A single tryptophan is the only aromatic residue in a site otherwise rich in charged side chains. The site spans helices and loops of a bacterial HTH cro/C1-type domain-containing protein, and the binder is an antibody Fv. All structures and outcomes here come from a computational model, so they are plausible predictions that no experiment has checked.

Target sequence: MENLKYNKIKVALAERDLSNKWLANKLGKTEMTVSRWVSNKCQPTIETLYKIAFVLEMEAKDLLSPIETLSNNKY

Starting antibody: VH: EVQLVQSGAEVKKPGASVKVSCKASGYTFTGFRIYWVRQAPGQGLEWIGEIYPRNGETNFNEKFKSRATLTVDTSTSTAYLELSSLRSEDTAVYYCARGPDFRYWGQGTLVTVSS VL: DIQMTQSPSSLSASVGDRVTITCKASQNINIDLAWFQQKPGKAPKGLIRSADELESGVPSRFSGSGSGTDFTLTISSLQPEDFATYYCQQDRSKPYTFGQGTKVEIK

Folding the sequences together gives this model.
Amino acid sequence: MENLKYNKIKVALAERDLSNKWLANKLGKTEMTVSRWVSNKCQPTIETLYKIAFVLEMEAKDLLSPIETLSNNKY
Amino acid sequence: EVQLVQSGAEVKKPGASVKVSCKASGYTFTGFRIYWVRQAPGQGLEWIGEIYPRNGETNFNEKFKSRATLTVDTSTSTAYLELSSLRSEDTAVYYCARGPDFRYWGQGTLVTVSS
Amino acid sequence: DIQMTQSPSSLSASVGDRVTITCKASQNINIDLAWFQQKPGKAPKGLIRSADELESGVPSRFSGSGSGTDFTLTISSLQPEDFATYYCQQDRSKPYTFGQGTKVEIK
């Protein structure tokens, strides 16, 4: 798997001890869709990222990986 | 380990104010909202409101909005509930809890309001 | 505000019994429903969220079901440590609201 980790949704859920099912239900999405976000196989839209942040009660910017980690971590 | 440790029991007269503290540890304090809930003796649970320590944003149950003040001190990782104009029906155990889901609770603070 | 109504208010049961507690929401909350256990002198403890998702470390004798407005908590074989008061809680919209509680007494 050559997925760059653009989002930190997996970390955010783990810190809160919340499941993909929980998030999917809060957003009206499937667990498959959430699973793909969590593994960084695809990304939510910016609008959906804000909804994720709202439901997780956190800042949307904290769901994004710092650009430095992307350019330096994927050798 | 996540812990929320609350201040000790209080006895107040009607019309007074009370300030309950909730000290958080074991996690990044500014990353999670703090909820406040109360439970009158022999009664159920009632959500008072919440505060986001990162920016001080609050949201209240309308029932408490005029009398409740929520604050934080990020340097001590401590949240505060202040409830003013106390009445006997405010006698309850007051809990803090970490959002977004009541997974972690403080031990509770008994506030007794008696004339 | 979404009102949550539990029944019964209390019940007595023997060790090994199947216990069922119901919770009704005043409006549709999909599956945004959690169950809590509270023992005397303690803060509530989460058992189930999203109507049927058992929390980590909760015994499998606990289960939840329902959607929309009608929800059920079931304890398949009551144990002595299950003596407690149980609350449902909706997490669909703030203010979050709880049922009035169901006290389970073990004979």

Antibody residues carry H: or L: for the heavy or light chain and are numbered sequentially along each chain. Residues without a prefix belong to the target.

## Lysines in CDR-H1 and CDR-H3

Following H:Arg33Lys + H:Pro100Lys, the complex is predicted to be about as stable as before. H:Lys33 rests against Glu57, as the arginine does. H:Pro100 touches Arg16 and Glu57, whereas the lysine replacing it touches Trp22 and Glu57 and brings its positive charge close to Lys26. Elsewhere, L:Asn30 gains a hydrogen bond to Asn25, H:Arg103 loses one to the Asp17 backbone, and L:Glu55 sits near the like-charged Asp17. Gains and costs may cancel, and the starting design stays.

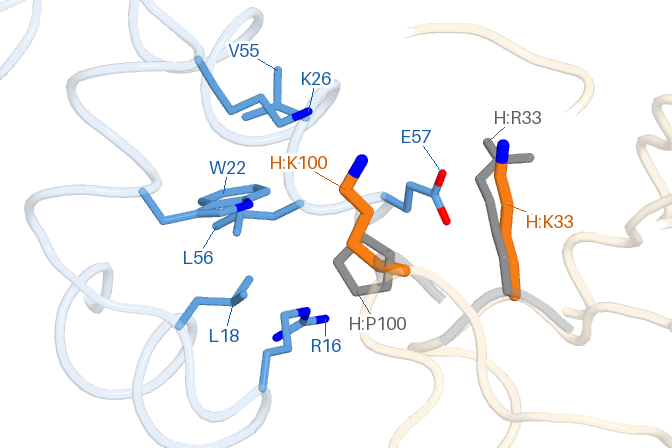
H:Arg33Lys + H:Pro100Lys near Trp22, Lys26 and Glu57, with old side chains in gray, new ones in orange and target residues in blue. The close-ups each come from a single predicted structure, whose polar contacts are dashed; the text counts only contacts that most of the models share.

## Heavy-chain positions 32 and 101

With H:Phe32Tyr + H:Asp101Met, the antibody is predicted to bind more tightly. H:Phe32 lies against Glu15 and Arg16, and the tyrosine keeps the Arg16 contact. H:Asp101 only grazes Arg16 and Leu18, while methionine settles against Trp22, a natural partner for a flexible, nonpolar chain. The Asp17 backbone also exchanges its hydrogen bond with H:Arg103 for one with L:Arg49. The new packing may help, but the edits' shares cannot be separated. Both are carried forward.

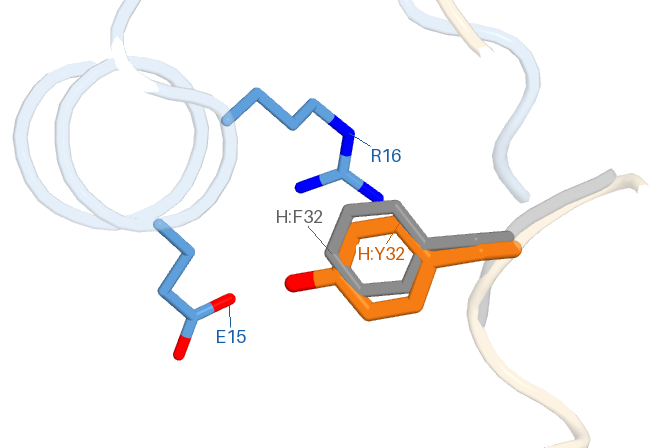
H:Phe32Tyr beside Glu15 and Arg16.

## An aromatic ring in CDR-L2

The L:Asp52Phe variant is expected to be a weaker binder than the best design so far. The aspartate forms a salt bridge with Lys21, and phenylalanine finds no lasting contact. A charge pair is apparently given up for nothing in return, so L:Asp52 stays.

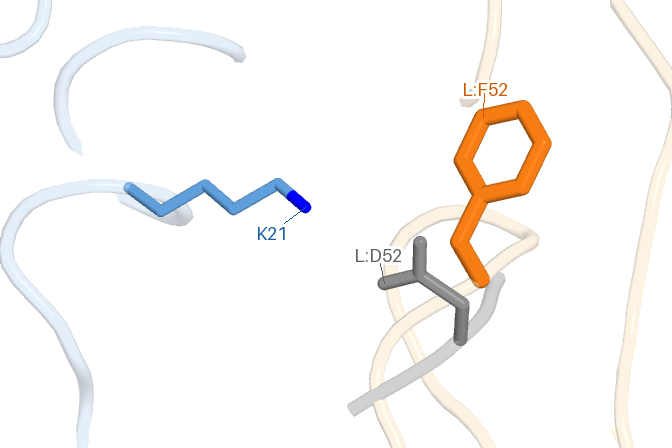
L:Asp52Phe beside Lys21.

## Two heavy-chain arginines

The model places H:Arg33Lys + H:Arg54Tyr above the best design so far. Position 33 again keeps its contact with Glu57. H:Arg54 lies against Glu59 and pairs with Asp62, but also sits close to the positive Lys61. Tyrosine gives up the salt bridge and rests on Glu59 and Lys61. Relief of repulsion may outweigh the lost charge pair, although neither edit is tested alone. Both are kept.

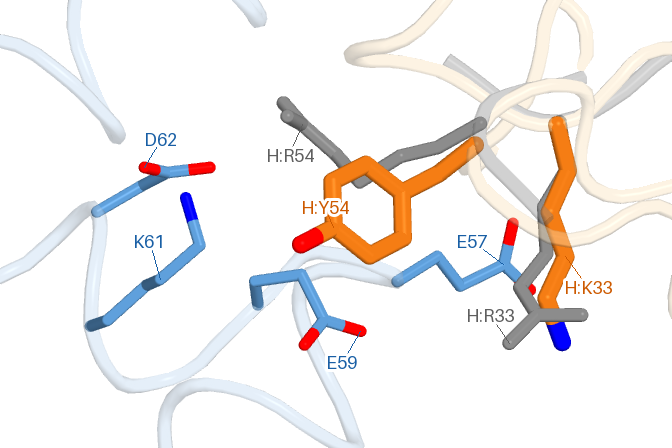
H:Arg33Lys + H:Arg54Tyr with Glu57, Glu59, Lys61 and Asp62.

## Methionine at heavy-chain position 35

For H:Tyr35Met, predicted binding falls sharply. The tyrosine both presses against Glu57 and hydrogen-bonds to it. Methionine has neither ring nor hydroxyl, and makes no steady contact. The backbone hydrogen bond from H:Gly31 to Arg16 and the packing of L:Asp32 on Lys26 also disappear, suggesting that this tyrosine helps seat the whole antibody. It remains in place.

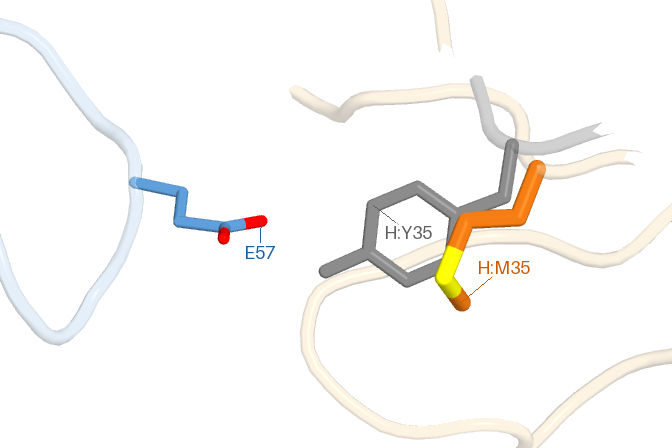
H:Tyr35Met beside Glu57.

## Glutamates for two tyrosines

Following H:Tyr32Glu + H:Tyr35Glu, the modelled complex is far less stable. In the best design so far, H:Tyr32 hydrogen-bonds to Glu15 while lying against Arg16, and H:Tyr35 hydrogen-bonds to Glu57. The variant has no reliable pose, so its contacts cannot be read. Replacing hydrogen-bond donors with negative charges next to target glutamates plausibly causes repulsion. Neither edit is kept.

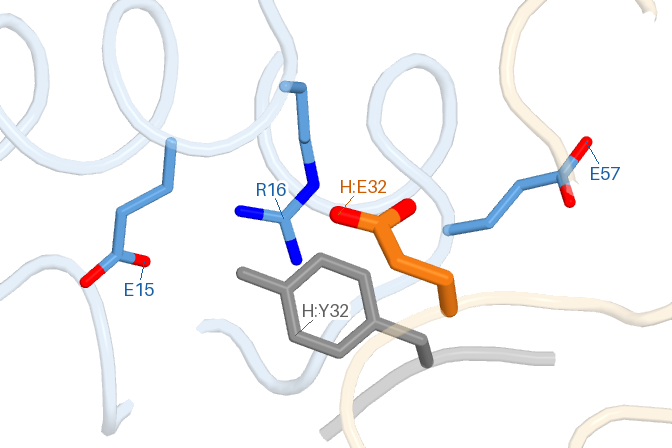
H:Tyr32Glu with Glu15, Arg16 and Glu57.

## Glutamine in CDR-H1, lysine in CDR-L2

With H:Tyr32Gln + L:Ser56Lys, the antibody is predicted to bind much more loosely. Glutamine loses the tyrosine's hydrogen bond to Glu15 and only brushes Arg16 and Glu57, while H:Pro100 also slips off Glu57. L:Lys56 scarcely reaches Asp17, just like the serine, so its charge earns no salt bridge. The missing ring is the more visible loss, though either edit could contribute. The pair is dropped.

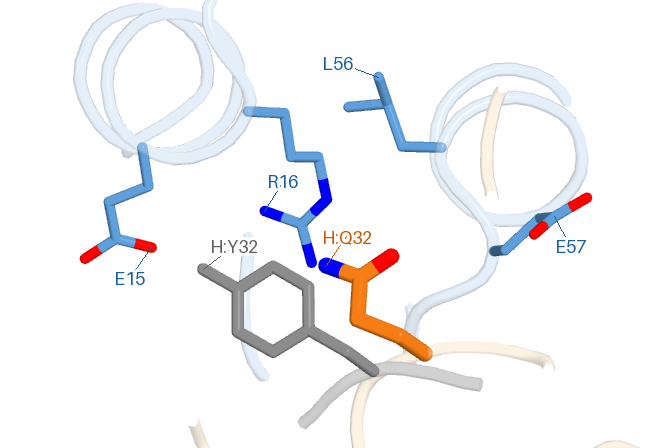
H:Tyr32Gln with Glu15, Arg16 and Glu57.

## Asparagines for two basic residues

The H:Lys33Asn + H:Arg98Asn variant is expected to be by far the weaker binder. H:Lys33 lies against Glu57, and H:Arg98 hydrogen-bonds to the backbone of Glu15. Asparagine is shorter and neutral, so it may lack both the reach and the charge that suit these acidic neighbors. With no dependable pose for the variant, that remains an inference. Both basic residues stay.

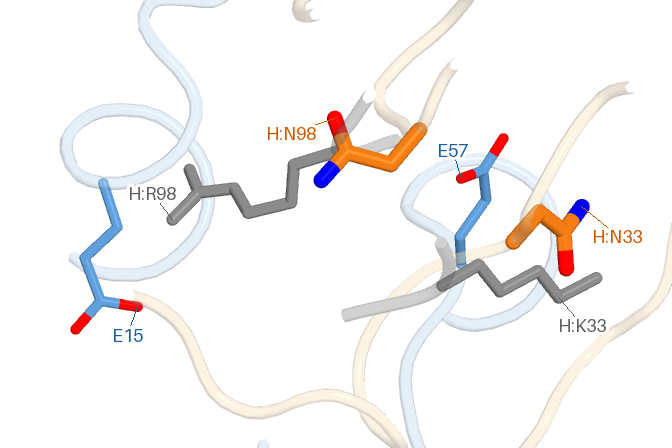
H:Lys33Asn + H:Arg98Asn near Glu15 and Glu57.

## Nonpolar side chains in both CDR3 loops

The model puts H:Gly99Ile + L:Asp91Phe far below the best design so far. L:Asp91 holds Lys26 through a salt bridge and a backbone hydrogen bond, and phenylalanine cannot supply the charge. H:Gly99 only grazes Glu57, but a branched side chain there could crowd or reshape the loop. No trustworthy pose emerges to tell these explanations apart, and the edits are discarded.

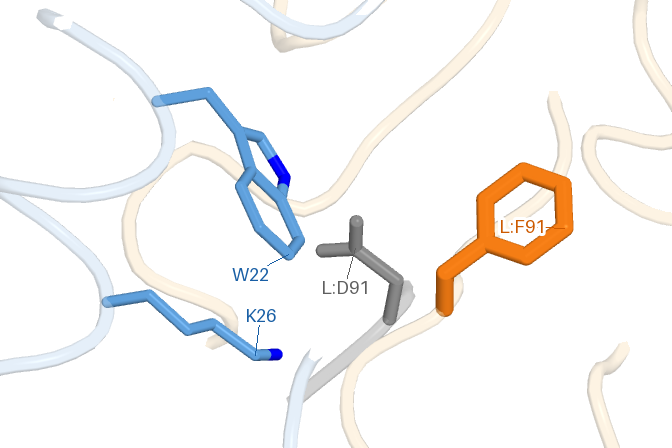
L:Asp91Phe near Trp22 and Lys26.

## Tyrosine in CDR-H1, serine in CDR-L2

For H:Lys33Tyr + L:Glu53Ser, the predicted change is a large loss of binding. Tyrosine still touches Glu57, but without the lysine's complementary charge, and H:Pro100 loses its own contact with that glutamate. L:Glu53 hydrogen-bonds to Ser19, which the shorter serine no longer does. Either loss could matter, and neither edit is carried forward.

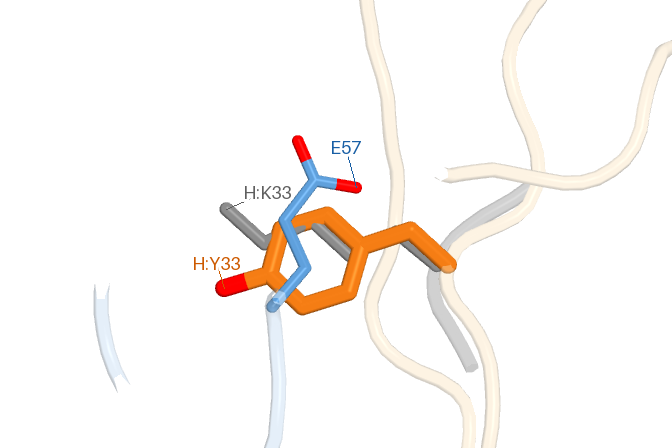
H:Lys33Tyr beside Glu57.

## Proline in CDR-H3

Following H:Met101Pro, the complex is predicted to be less stable. Methionine lies against Trp22, whereas proline touches Arg16 and Leu18. The surroundings shift too: H:Lys33 gains a salt bridge with Glu57, H:Pro100 meets Leu56 and L:Ile31 meets Lys21, while H:Tyr35 stops packing against Glu57. These additions apparently fail to repay the losses at Trp22 and Glu57, a reminder that more contacts need not mean a better design. H:Met101 stays.

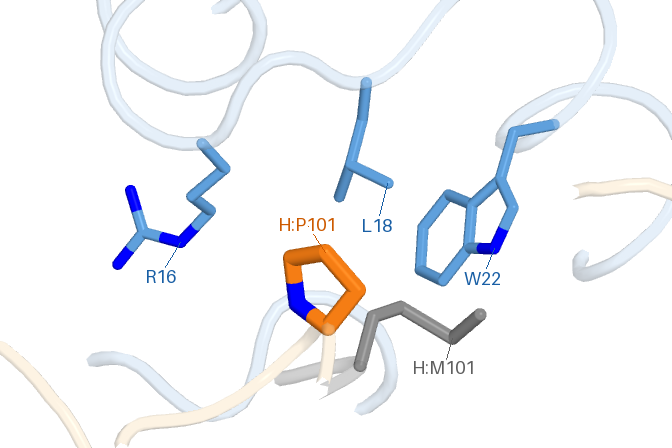
H:Met101Pro with Arg16, Leu18 and Trp22.

## A light-chain framework position

With L:Arg49Pro, the antibody is expected to bind far more loosely. Although it lies outside the CDRs, this arginine grips Asp17 with a salt bridge and a hydrogen bond to its backbone. Proline can offer neither and may also distort the framework leading into CDR-L2. The model cannot place the variant with confidence, and the arginine is retained.

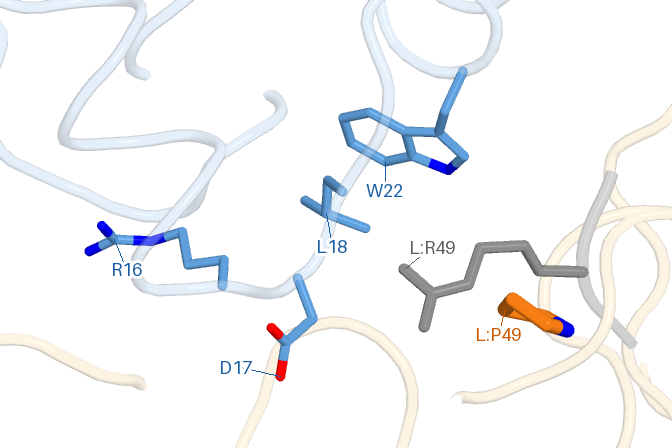
L:Arg49Pro near Arg16, Asp17, Leu18 and Trp22.

## Conservative swaps at heavy-chain positions 32 and 101

The H:Tyr32Phe + H:Met101Leu variant is predicted to be weaker than the best design so far. Phenylalanine keeps the contact with Arg16 but has no hydroxyl to bond to Glu15. Leucine touches Leu18 instead of Trp22. The edits are not separated here, but of aspartate, proline, leucine and methionine at position 101, only methionine packs against the tryptophan, so being nonpolar seems insufficient. Neither swap is kept.

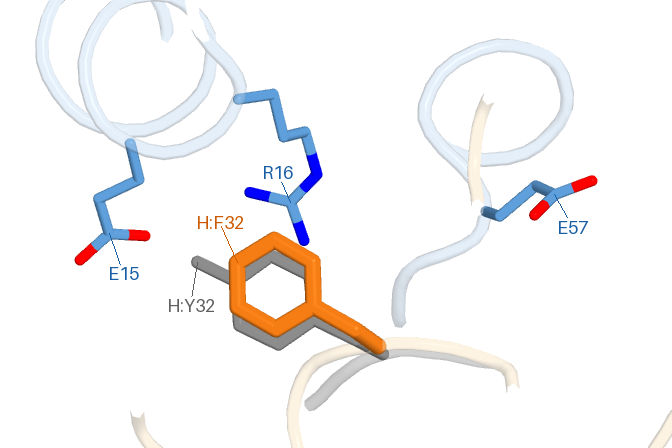
H:Tyr32Phe with Glu15, Arg16 and Glu57.

## Two tyrosines in the light chain

The model ranks L:Ile31Tyr + L:Ser50Tyr far below the best design so far. L:Ile31 rests against Asn25, and L:Ser50 just brushes Trp22. Two large rings may be more than the space against this target helix can hold, but the variant gives no reliable pose to confirm crowding. The smaller residues remain.

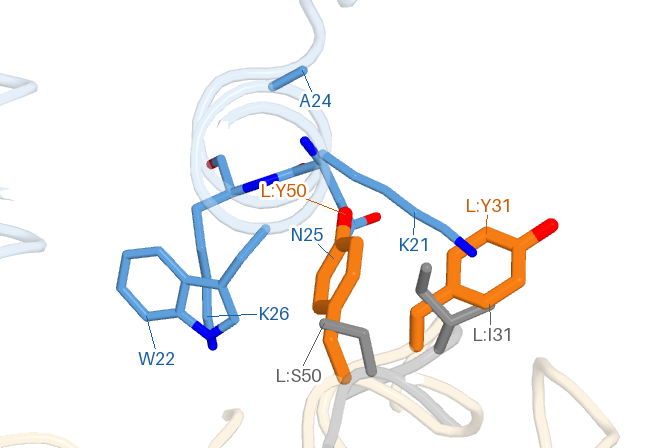
L:Ile31Tyr + L:Ser50Tyr, laid onto the earlier design's pose, near Lys21, Trp22, Asn25 and Lys26.

## Light-chain positions 53 and 56

For L:Glu53Leu + L:Ser56Gly, predicted binding drops steeply, and the pose is uncertain. Leucine cannot reproduce the glutamate's hydrogen bond to Ser19. L:Ser56 hardly touches Asp17, though glycine could loosen the loop. Both variants that replace L:Glu53 fare badly, which suggests that it matters, but each carries a second edit. The design stays unchanged.

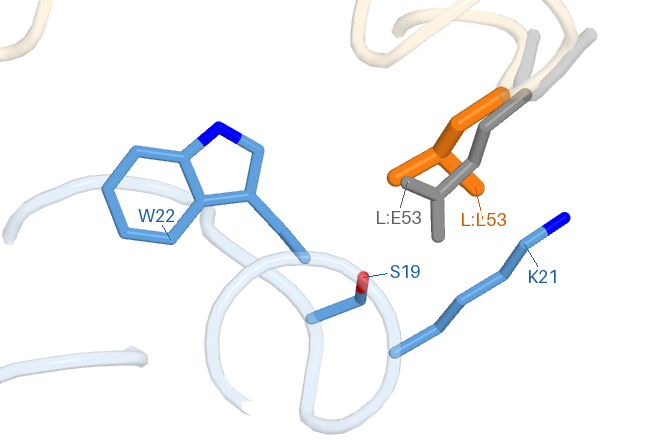
L:Glu53Leu, laid onto the earlier design's pose, near Ser19, Lys21 and Trp22.

## Leucine at light-chain position 55

Following L:Glu55Leu, the complex is predicted to be more stable. Neither side chain makes a steady contact with the target, so direct contacts do not explain the result. Elsewhere, H:Tyr52 gains a hydrogen bond to Glu59 and L:Asn30 gains one to Asn25, while L:Asp32 stops packing against Lys26. Removing a negative charge from the neighborhood of Asp17 may help. The edit is kept.

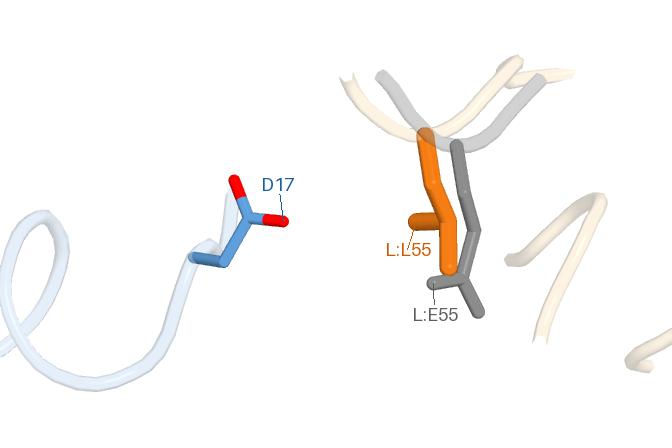
L:Glu55Leu near Asp17.

## What the target asks of a binder

The best design overall carries H:Phe32Tyr + H:Arg33Lys + H:Arg54Tyr + H:Asp101Met + L:Glu55Leu. It is predicted to bind far better than the starting antibody, and its interface is modelled with confidence.

Final antibody: VH: EVQLVQSGAEVKKPGASVKVSCKASGYTFTGYKIYWVRQAPGQGLEWIGEIYPYNGETNFNEKFKSRATLTVDTSTSTAYLELSSLRSEDTAVYYCARGPMFRYWGQGTLVTVSS VL: DIQMTQSPSSLSASVGDRVTITCKASQNINIDLAWFQQKPGKAPKGLIRSADELLSGVPSRFSGSGSGTDFTLTISSLQPEDFATYYCQQDRSKPYTFGQGTKVEIK

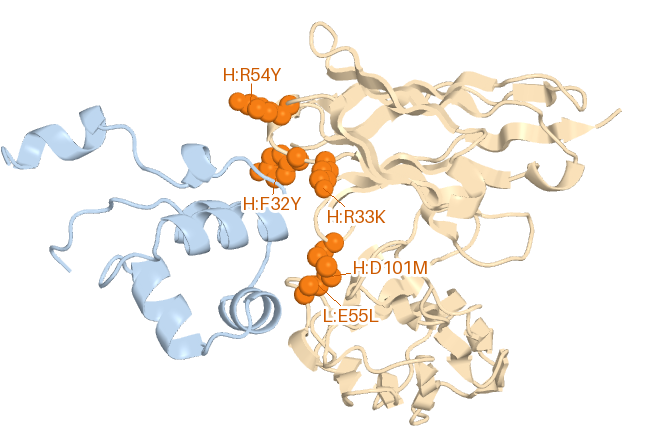
The whole final complex, with the target in pale blue, the antibody in pale orange and the side chains that differ from the start as orange spheres.

The predictions favor hydrogen-bond donors and positive charges facing the target's acidic residues. Glu57 is met by H:Tyr35, H:Lys33 and L:Lys94, Glu15 by H:Tyr32 and H:Arg98, and Asp17 by L:Arg49 and H:Arg103. Near Glu59, where Lys61 makes the charge mixed, the neutral rings of H:Tyr52 and H:Tyr54 appear to fit well. Trp22 seems best served by the long, flexible H:Met101.

Along the neighboring stretch of the target, the favored partners are acidic: L:Asp52 for Lys21, L:Asp32 and L:Asp91 for Lys26, and L:Glu53 for Ser19. Single edits give the clearest support for H:Tyr35, H:Met101, L:Arg49, L:Asp52 and L:Leu55, while the other preferences rest on paired edits or modelled contacts alone.

The predictions argue against trading salt bridges for nonpolar side chains, putting acids next to Glu15 or Glu57, adding bulky rings at both L:Ile31 and L:Ser50, and placing proline at L:Arg49 or H:Met101. The charges they most readily give up are those with no steady partner or with a like charge nearby.